# Reading a nanobody interface on a UPF0033 domain protein

The starting design is a nanobody that the modelling cannot place reliably on its target, a UPF0033 domain-containing protein from a Gammaproteobacteria bacterium. All structures and binding effects here are computed, and none is measured.

Target: MVNKYLNATNLVCPLPLLKTKLSLSGLKSGEILEVTATDPTSWDDFASYAKISGNKLLNAVKLEDIFVYTIEKK

Starting nanobody: QVQLVESGGRLVQTGGSLRLSCAASGDTSSITIMGWFRQAPGKEREFVAAIVRRSGLTYYADSVAGRFTISRDNAKNTVALQMNSLKPEDTAIYYCAAYVTLPDGSTEEYWGQGTQVTVSS

The two are predicted to dock like this:
Amino acid sequence: MVNKYLNATNLVCPLPLLKTKLSLSGLKSGEILEVTATDPTSWDDFASYAKISGNKLLNAVKLEDIFVYTIEKK
Amino acid sequence: QVQLVESGGRLVQTGGSLRLSCAASGDTSSITIMGWFRQAPGKEREFVAAIVRRSGLTYYADSVAGRFTISRDNAKNTVALQMNSLKPEDTAIYYCAAYVTLPDGSTEEYWGQGTQVTVSS
Repeated sequence: MVNKYLNATNLVCPLPLLKTKLSLSGLKSGEILEVTATDPTSWDDFASYAKISGNKLLNAVKLEDIFVYTIEKK
Repeated sequence: QVQLVESGGRLVQTGGSLRLSCAASGDTSSITIMGWFRQAPGKEREFVAAIVRRSGLTYYADSVAGRFTISRDNAKNTVALQMNSLKPEDTAIYYCAAYVTLPDGSTEEYWGQGTQVTVSS
């Protein structure tokens, strides 16, 4: 189900989102990217990005400073 | 529903090593993150380590980085915490936790009952 994993841990804004955009550009429509990040600003950044870009944020989970996002390429 | 059972806690000497285990049962396919927390007497519960179930990526509290290793056994739905170079400050009840995505997209957390680790000087 997940087509690609991106490790964006220990990166700060704007790098988690930039690397996510790059990873998604290599995926086909309907493919799934799972991103792990540690920057808490990613929580709002990824929600906003999905809304604007049309890529679908299927799921977001957080524990302490670890954040896991599941994104479907439009 | 997810049930978590910790094991392996015991008394060890300073500088020693100990391996904790946590077995998950029930609806384990929906677990996104598993982790370890600890609580020493008179202190708040604190984060120790986490592992992302699918990717295997790990994250550690600064106080244990380099000494503790979290790992998973994907065949048995278990996570383990290898604790090396133990200090008296590591004395605590260690709790396993699982973070589960529900069908409505919300997150639920599940906790074990804890296992006691005591590090003697």

Residues are numbered sequentially along each chain, without an antibody numbering scheme. Each round alters the parent sequence, the best nanobody so far, and only improvements carry forward.

## Round 1

Is Ser55→Thr likely to strengthen binding? No, it probably weakens it. This CDR2 substitution adds a methyl group, but neither version docks convincingly, so contacts cannot explain the decline.

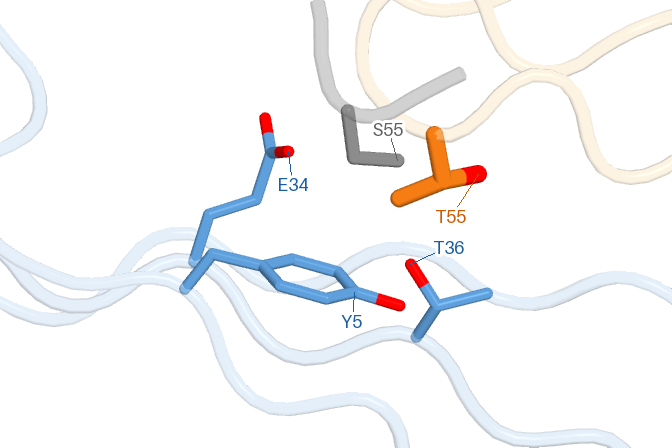
Ser55→Thr with target Tyr5, Glu34 and Thr36, showing the old side chain in gray, the new in orange and target residues in blue. Only one of the repeated predictions is pictured each time, with dashes for its possible hydrogen bonds; a bond that most other predictions lack is treated as absent in the text.

## Round 2

Is Ala50→Phe expected to enhance or reduce affinity? It is expected to reduce it. CDR2 gains a bulky ring, yet placement remains too uncertain to supply a reason.

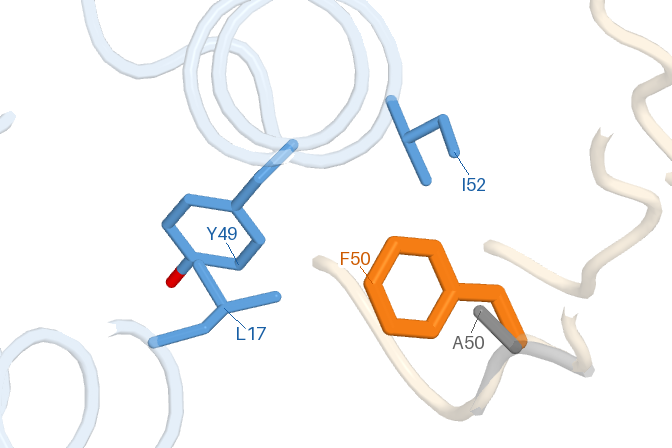
Ala50→Phe with target Leu17, Tyr49 and Ile52, the old binder overlaid on the new pose.

## Round 3

What does Tyr59→Pro do to predicted affinity? It lowers it. Proline restricts the backbone and might distort CDR2, though there is still no dependable pose to judge from.

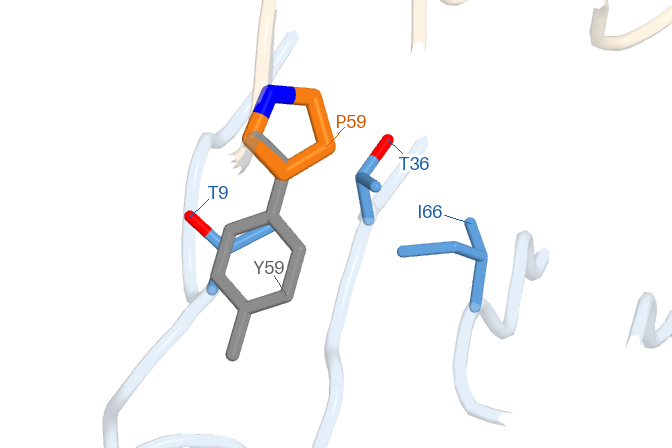
Tyr59→Pro with target Thr9, Thr36 and Ile66, the old binder overlaid on the new pose.

## Round 4

With Thr101→Ala, is the binder predicted to become less sticky? No, it becomes far stickier in the model. A definite pose emerges, with this CDR3 alanine against the target's Asn59. The smaller side chain may let the loop settle beside that strand. Ala101 enters the parent sequence.

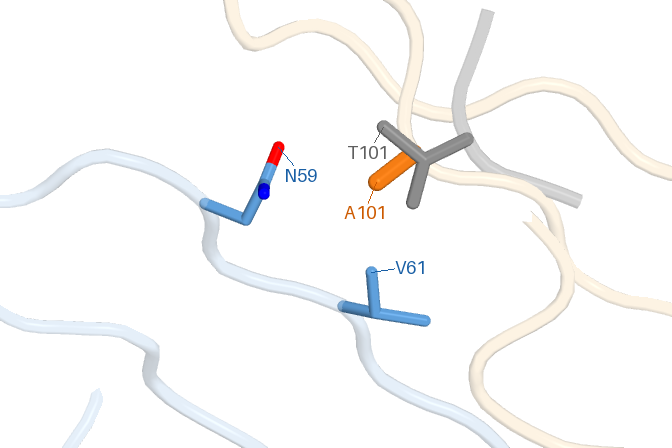
Thr101→Ala with target Asn59 and Val61.

## Round 5

Is Thr32→Val/Tyr59→Phe likely to strengthen binding? Yes, very substantially, according to the prediction. In CDR1, valine keeps threonine's contacts with target Val61 and Val68, offering these nonpolar partners a methyl in place of a hydroxyl. In CDR2, tyrosine touches target Ile66 and hydrogen-bonds to Asp65, whereas phenylalanine leaves Asp65 and lies against Thr9, Thr36 and Ile66. Both substitutions carry forward, and their shares of the gain cannot be separated.

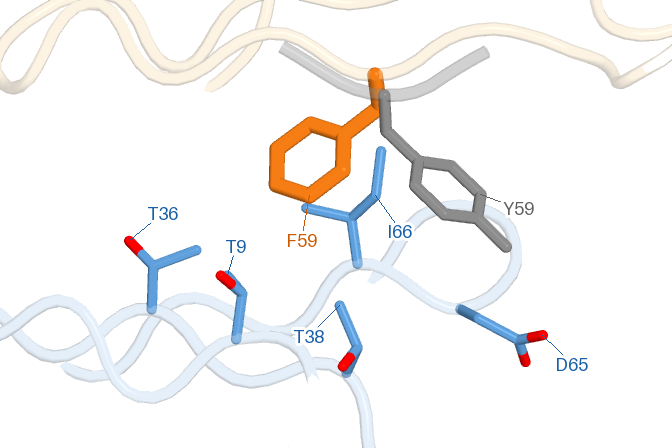
Tyr59→Phe with target Thr9, Thr36, Asp65 and Ile66.

## Round 6

Is Phe59→Tyr/Val100→Thr expected to enhance or reduce affinity? A reduction is expected. Tyrosine trades target Thr9, Thr36 and Ile66 for Asp65. In CDR3, Val100 has no lasting partner, and threonine only grazes target Val61. New contacts elsewhere, with target Lys62 and Leu63, do not compensate. The displaced ring is a plausible cause, but either substitution could contribute.

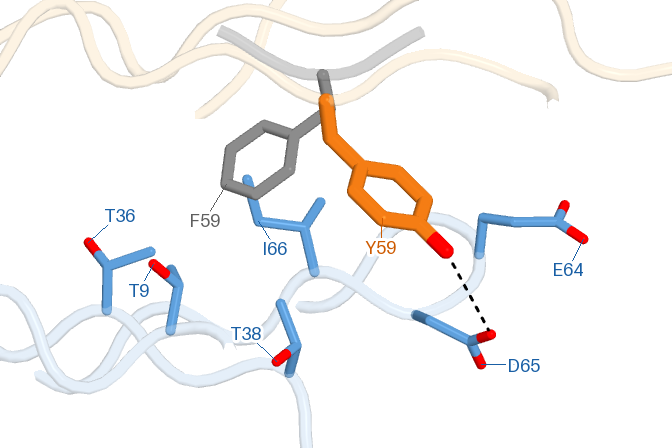
Phe59→Tyr with target Thr9, Thr36, Asp65 and Ile66.

## Round 7

What does Leu57→Arg do to predicted affinity? It lowers it sharply. The CDR2 leucine rests across target Asn7 and Thr36. Arginine keeps Asn7 and hydrogen-bonds to Thr9 but loses Thr36, suggesting that compact nonpolar cover matters more here than an added polar bond.

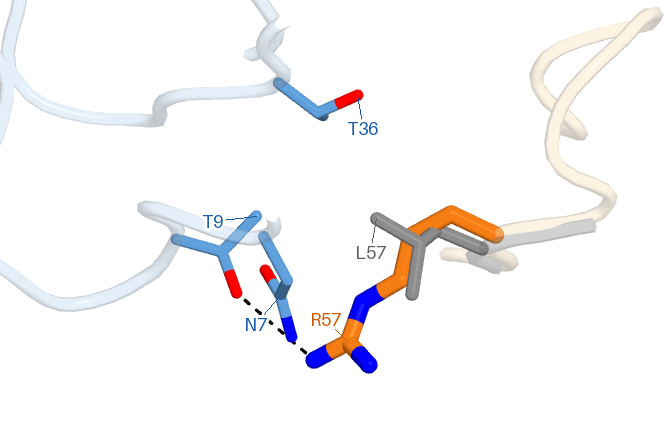
Leu57→Arg with target Asn7, Thr9 and Thr36.

## Round 8

With Ala101→Asp, is the binder predicted to become less sticky? Yes, far less. Where alanine sits against target Asn59, aspartate leaves the complex without a reliable pose. A larger, charged group is probably hard to accommodate so near the strand.

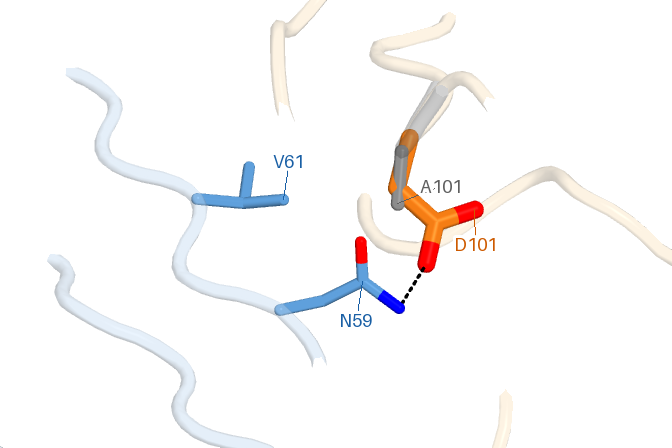
Ala101→Asp with target Asn59 and Val61.

## Round 9

Is Phe59→Met likely to strengthen binding? No, it probably weakens it. Methionine retains target Ile66 and reaches Asp65 but gives up Thr9 and Thr36. The contacts with target Lys62 and Leu63 from round 6 reappear, again without net benefit. A flexible chain seems a poor replacement for the flat ring.

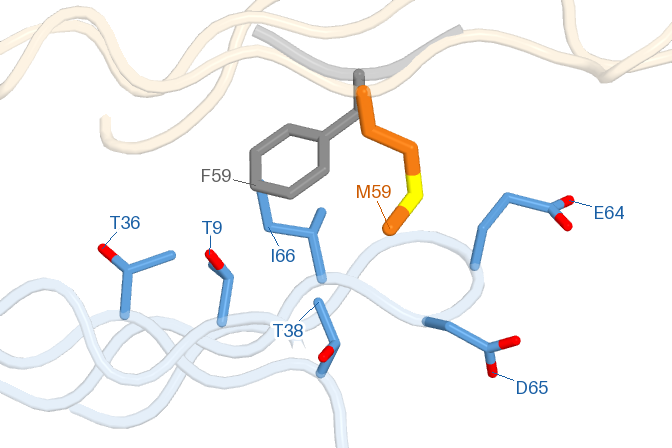
Phe59→Met with target Thr9, Thr36, Asp65 and Ile66.

## Round 10

Is Arg54→Pro expected to enhance or reduce affinity? It is expected to reduce it greatly. The long CDR2 arginine lies along target Val2 and Tyr5, while proline touches Tyr5 and Glu34. Lost reach, a constrained backbone and the removal of positive charge near Glu34 could all contribute.

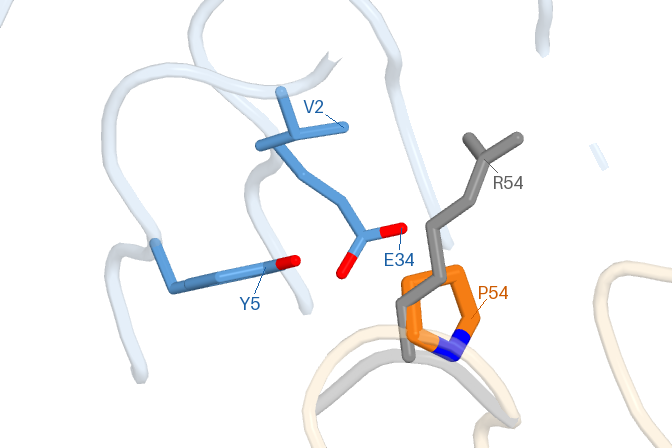
Arg54→Pro with target Val2, Tyr5 and Glu34.

## Round 11

What does Ala101→Val do to predicted affinity? It lowers it. Both residues touch target Asn59, so the extra bulk earns no new partner. Valine branches next to the backbone, as the original threonine does, and that shape may fit poorly here.

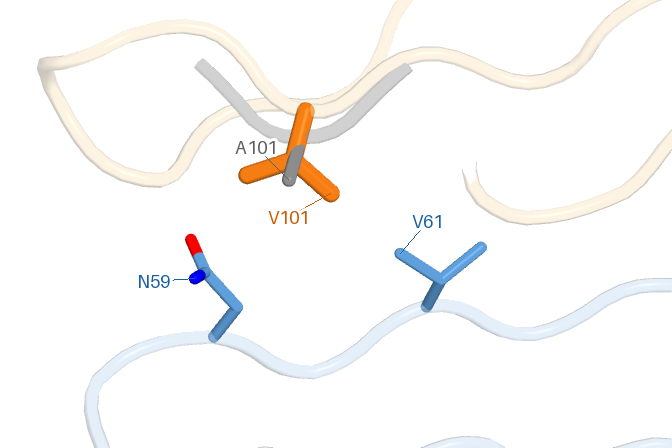
Ala101→Val with target Asn59 and Val61.

## Round 12

With Tyr99→Val, is the binder predicted to become less sticky? No, stickier. Tyrosine at this CDR3 position meets only target Leu63, while valine meets both Val61 and Leu63. The binder's framework Phe37 also gains contact with target Glu64. Removing the large ring may allow a closer fit over the hydrophobic strand. Val99 joins the parent sequence.

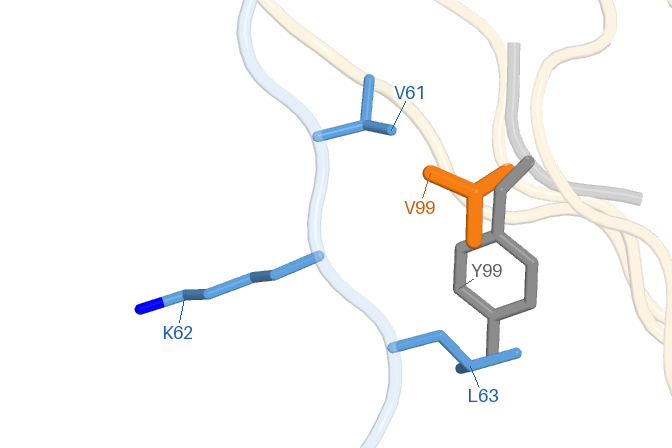
Tyr99→Val with target Val61, Lys62 and Leu63.

## Round 13

Is Thr107→Ser likely to strengthen binding? No, it is probably neutral. Either CDR3 residue touches target Val61, so threonine's methyl appears dispensable. The parent sequence keeps Thr107.

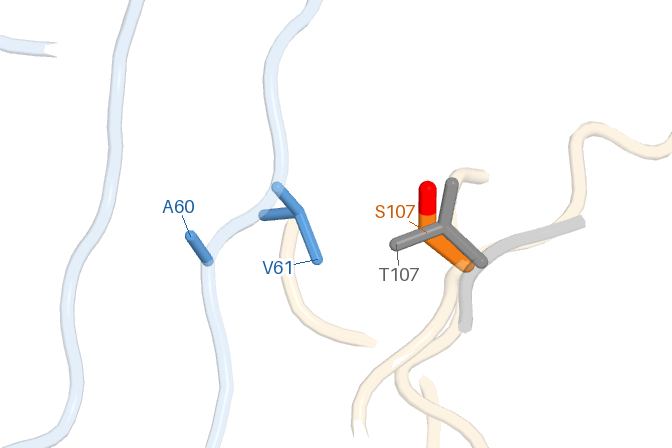
Thr107→Ser with target Ala60 and Val61.

## Round 14

Is Leu57→Ile/Ala101→Pro expected to enhance or reduce affinity? Neither is expected. Isoleucine preserves leucine's contacts with target Asn7 and Thr36, and proline adds target Val61 to alanine's Asn59. The binder's Ile33 and Phe59 gain target Ile66 and Thr38, respectively, while its Thr107 loses Val61. The substitutions may each be tolerated or may offset one another, and neither is retained.

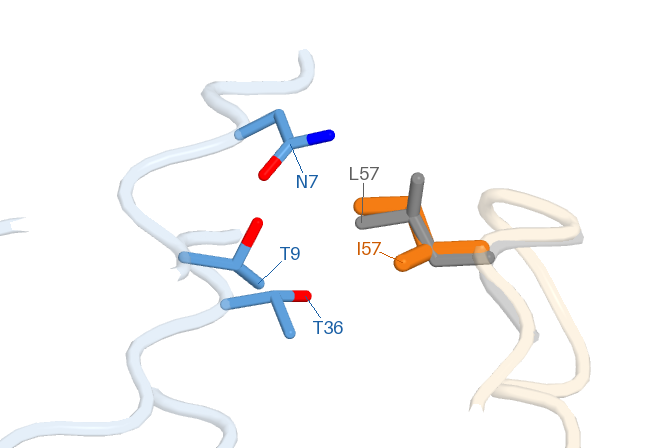
Leu57→Ile with target Asn7, Thr9 and Thr36.

## Round 15

What does Glu109→Lys do to predicted affinity? Nothing meaningful. The CDR3 glutamate only brushes target Leu63, and lysine leans on it more fully. With a nonpolar neighbor, the sign of the charge seems to matter little. Glu109 stays.

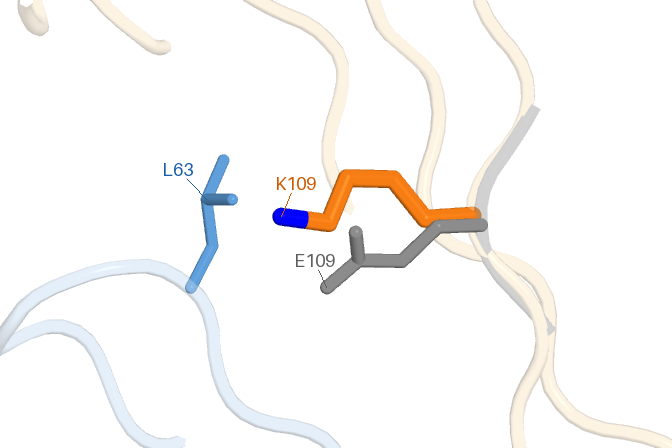
Glu109→Lys with target Leu63.

## Round 16

With Phe59→Gln, is the binder predicted to become less sticky? Yes, less sticky. Glutamine touches target Thr38 in place of Thr9, Thr36 and Ile66. The binder's Ile33 and Val52 pick up Ile66, but its Phe37 loses target Glu64. As with methionine, the decline accompanies loss of the ring's contact with Thr9 and Thr36.

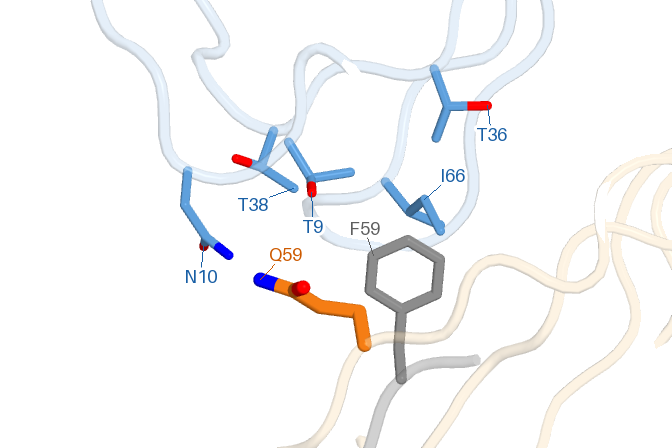
Phe59→Gln with target Thr9, Thr36, Thr38 and Ile66.

## Round 17

Is Ala50→Ser likely to strengthen binding? No, it probably weakens it. Both residues only skim target Leu63 and Ile66, so the contacts leave the result unexplained. A hydroxyl may be unwelcome beside these nonpolar groups.

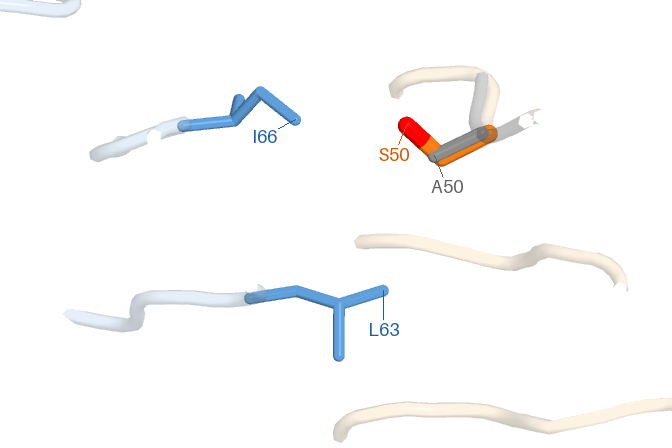
Ala50→Ser with target Leu63 and Ile66.

## Round 18

Is Ile33→Trp expected to enhance or reduce affinity? A large reduction is expected. The CDR1 isoleucine nestles among target Val61, Leu63 and Val68. Tryptophan keeps Leu63 and reaches Ile66 but loses both valines, and the binder's Phe37 parts from Leu63. Gains elsewhere, including a hydrogen bond from the binder's Thr107 to the backbone of target Lys62, fall short. The ring is probably too large for this cluster.

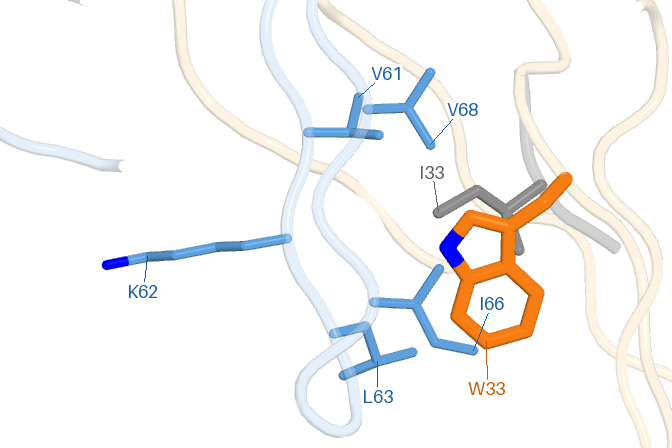
Ile33→Trp with target Val61, Leu63, Ile66 and Val68.

## The resulting design

The best design comes from round 12 and carries Thr32→Val/Tyr59→Phe/Tyr99→Val/Thr101→Ala. It has a confidently modelled interface and is predicted to bind far better than the start.

Final nanobody: QVQLVESGGRLVQTGGSLRLSCAASGDTSSIVIMGWFRQAPGKEREFVAAIVRRSGLTFYADSVAGRFTISRDNAKNTVALQMNSLKPEDTAIYYCAAVVALPDGSTEEYWGQGTQVTVSS

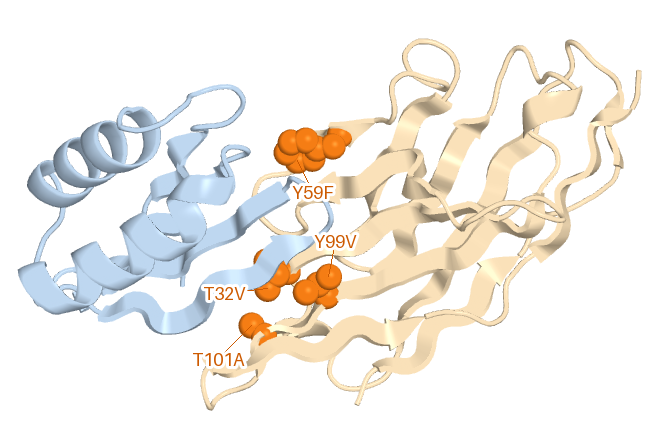
The final complex, with the target pale blue, the binder pale orange and side chains that differ from the start as orange spheres.

## What this target wants from a binder

The predictions favor modestly sized nonpolar side chains over the target's strand residues Val61, Leu63 and Val68. The binder's Val32, Ile33, Val52 and Val99 cover this patch, while its framework Phe37 and Phe47 meet target Glu64 in the adjoining loop.

In CDR2, they favor phenylalanine at 59 against target Thr9, Thr36 and Ile66, and leucine, or possibly isoleucine, at 57 across target Asn7 and Thr36. The binder's Arg54 reaches target Val2 and Tyr5 and forms a salt bridge with Glu34 in the final model. Alanine is the favored choice at binder position 50 and at 101, beside target Asn59, whereas positions 107 and 109 tolerate the alternatives tried.

The predictions argue against large rings at binder positions 33 and 99, arginine at 57, proline at 54, methionine or glutamine at 59, serine at 50, and aspartate, threonine or valine at 101. Overall, they favor a close nonpolar fit over added bulk or extra hydrogen bonds.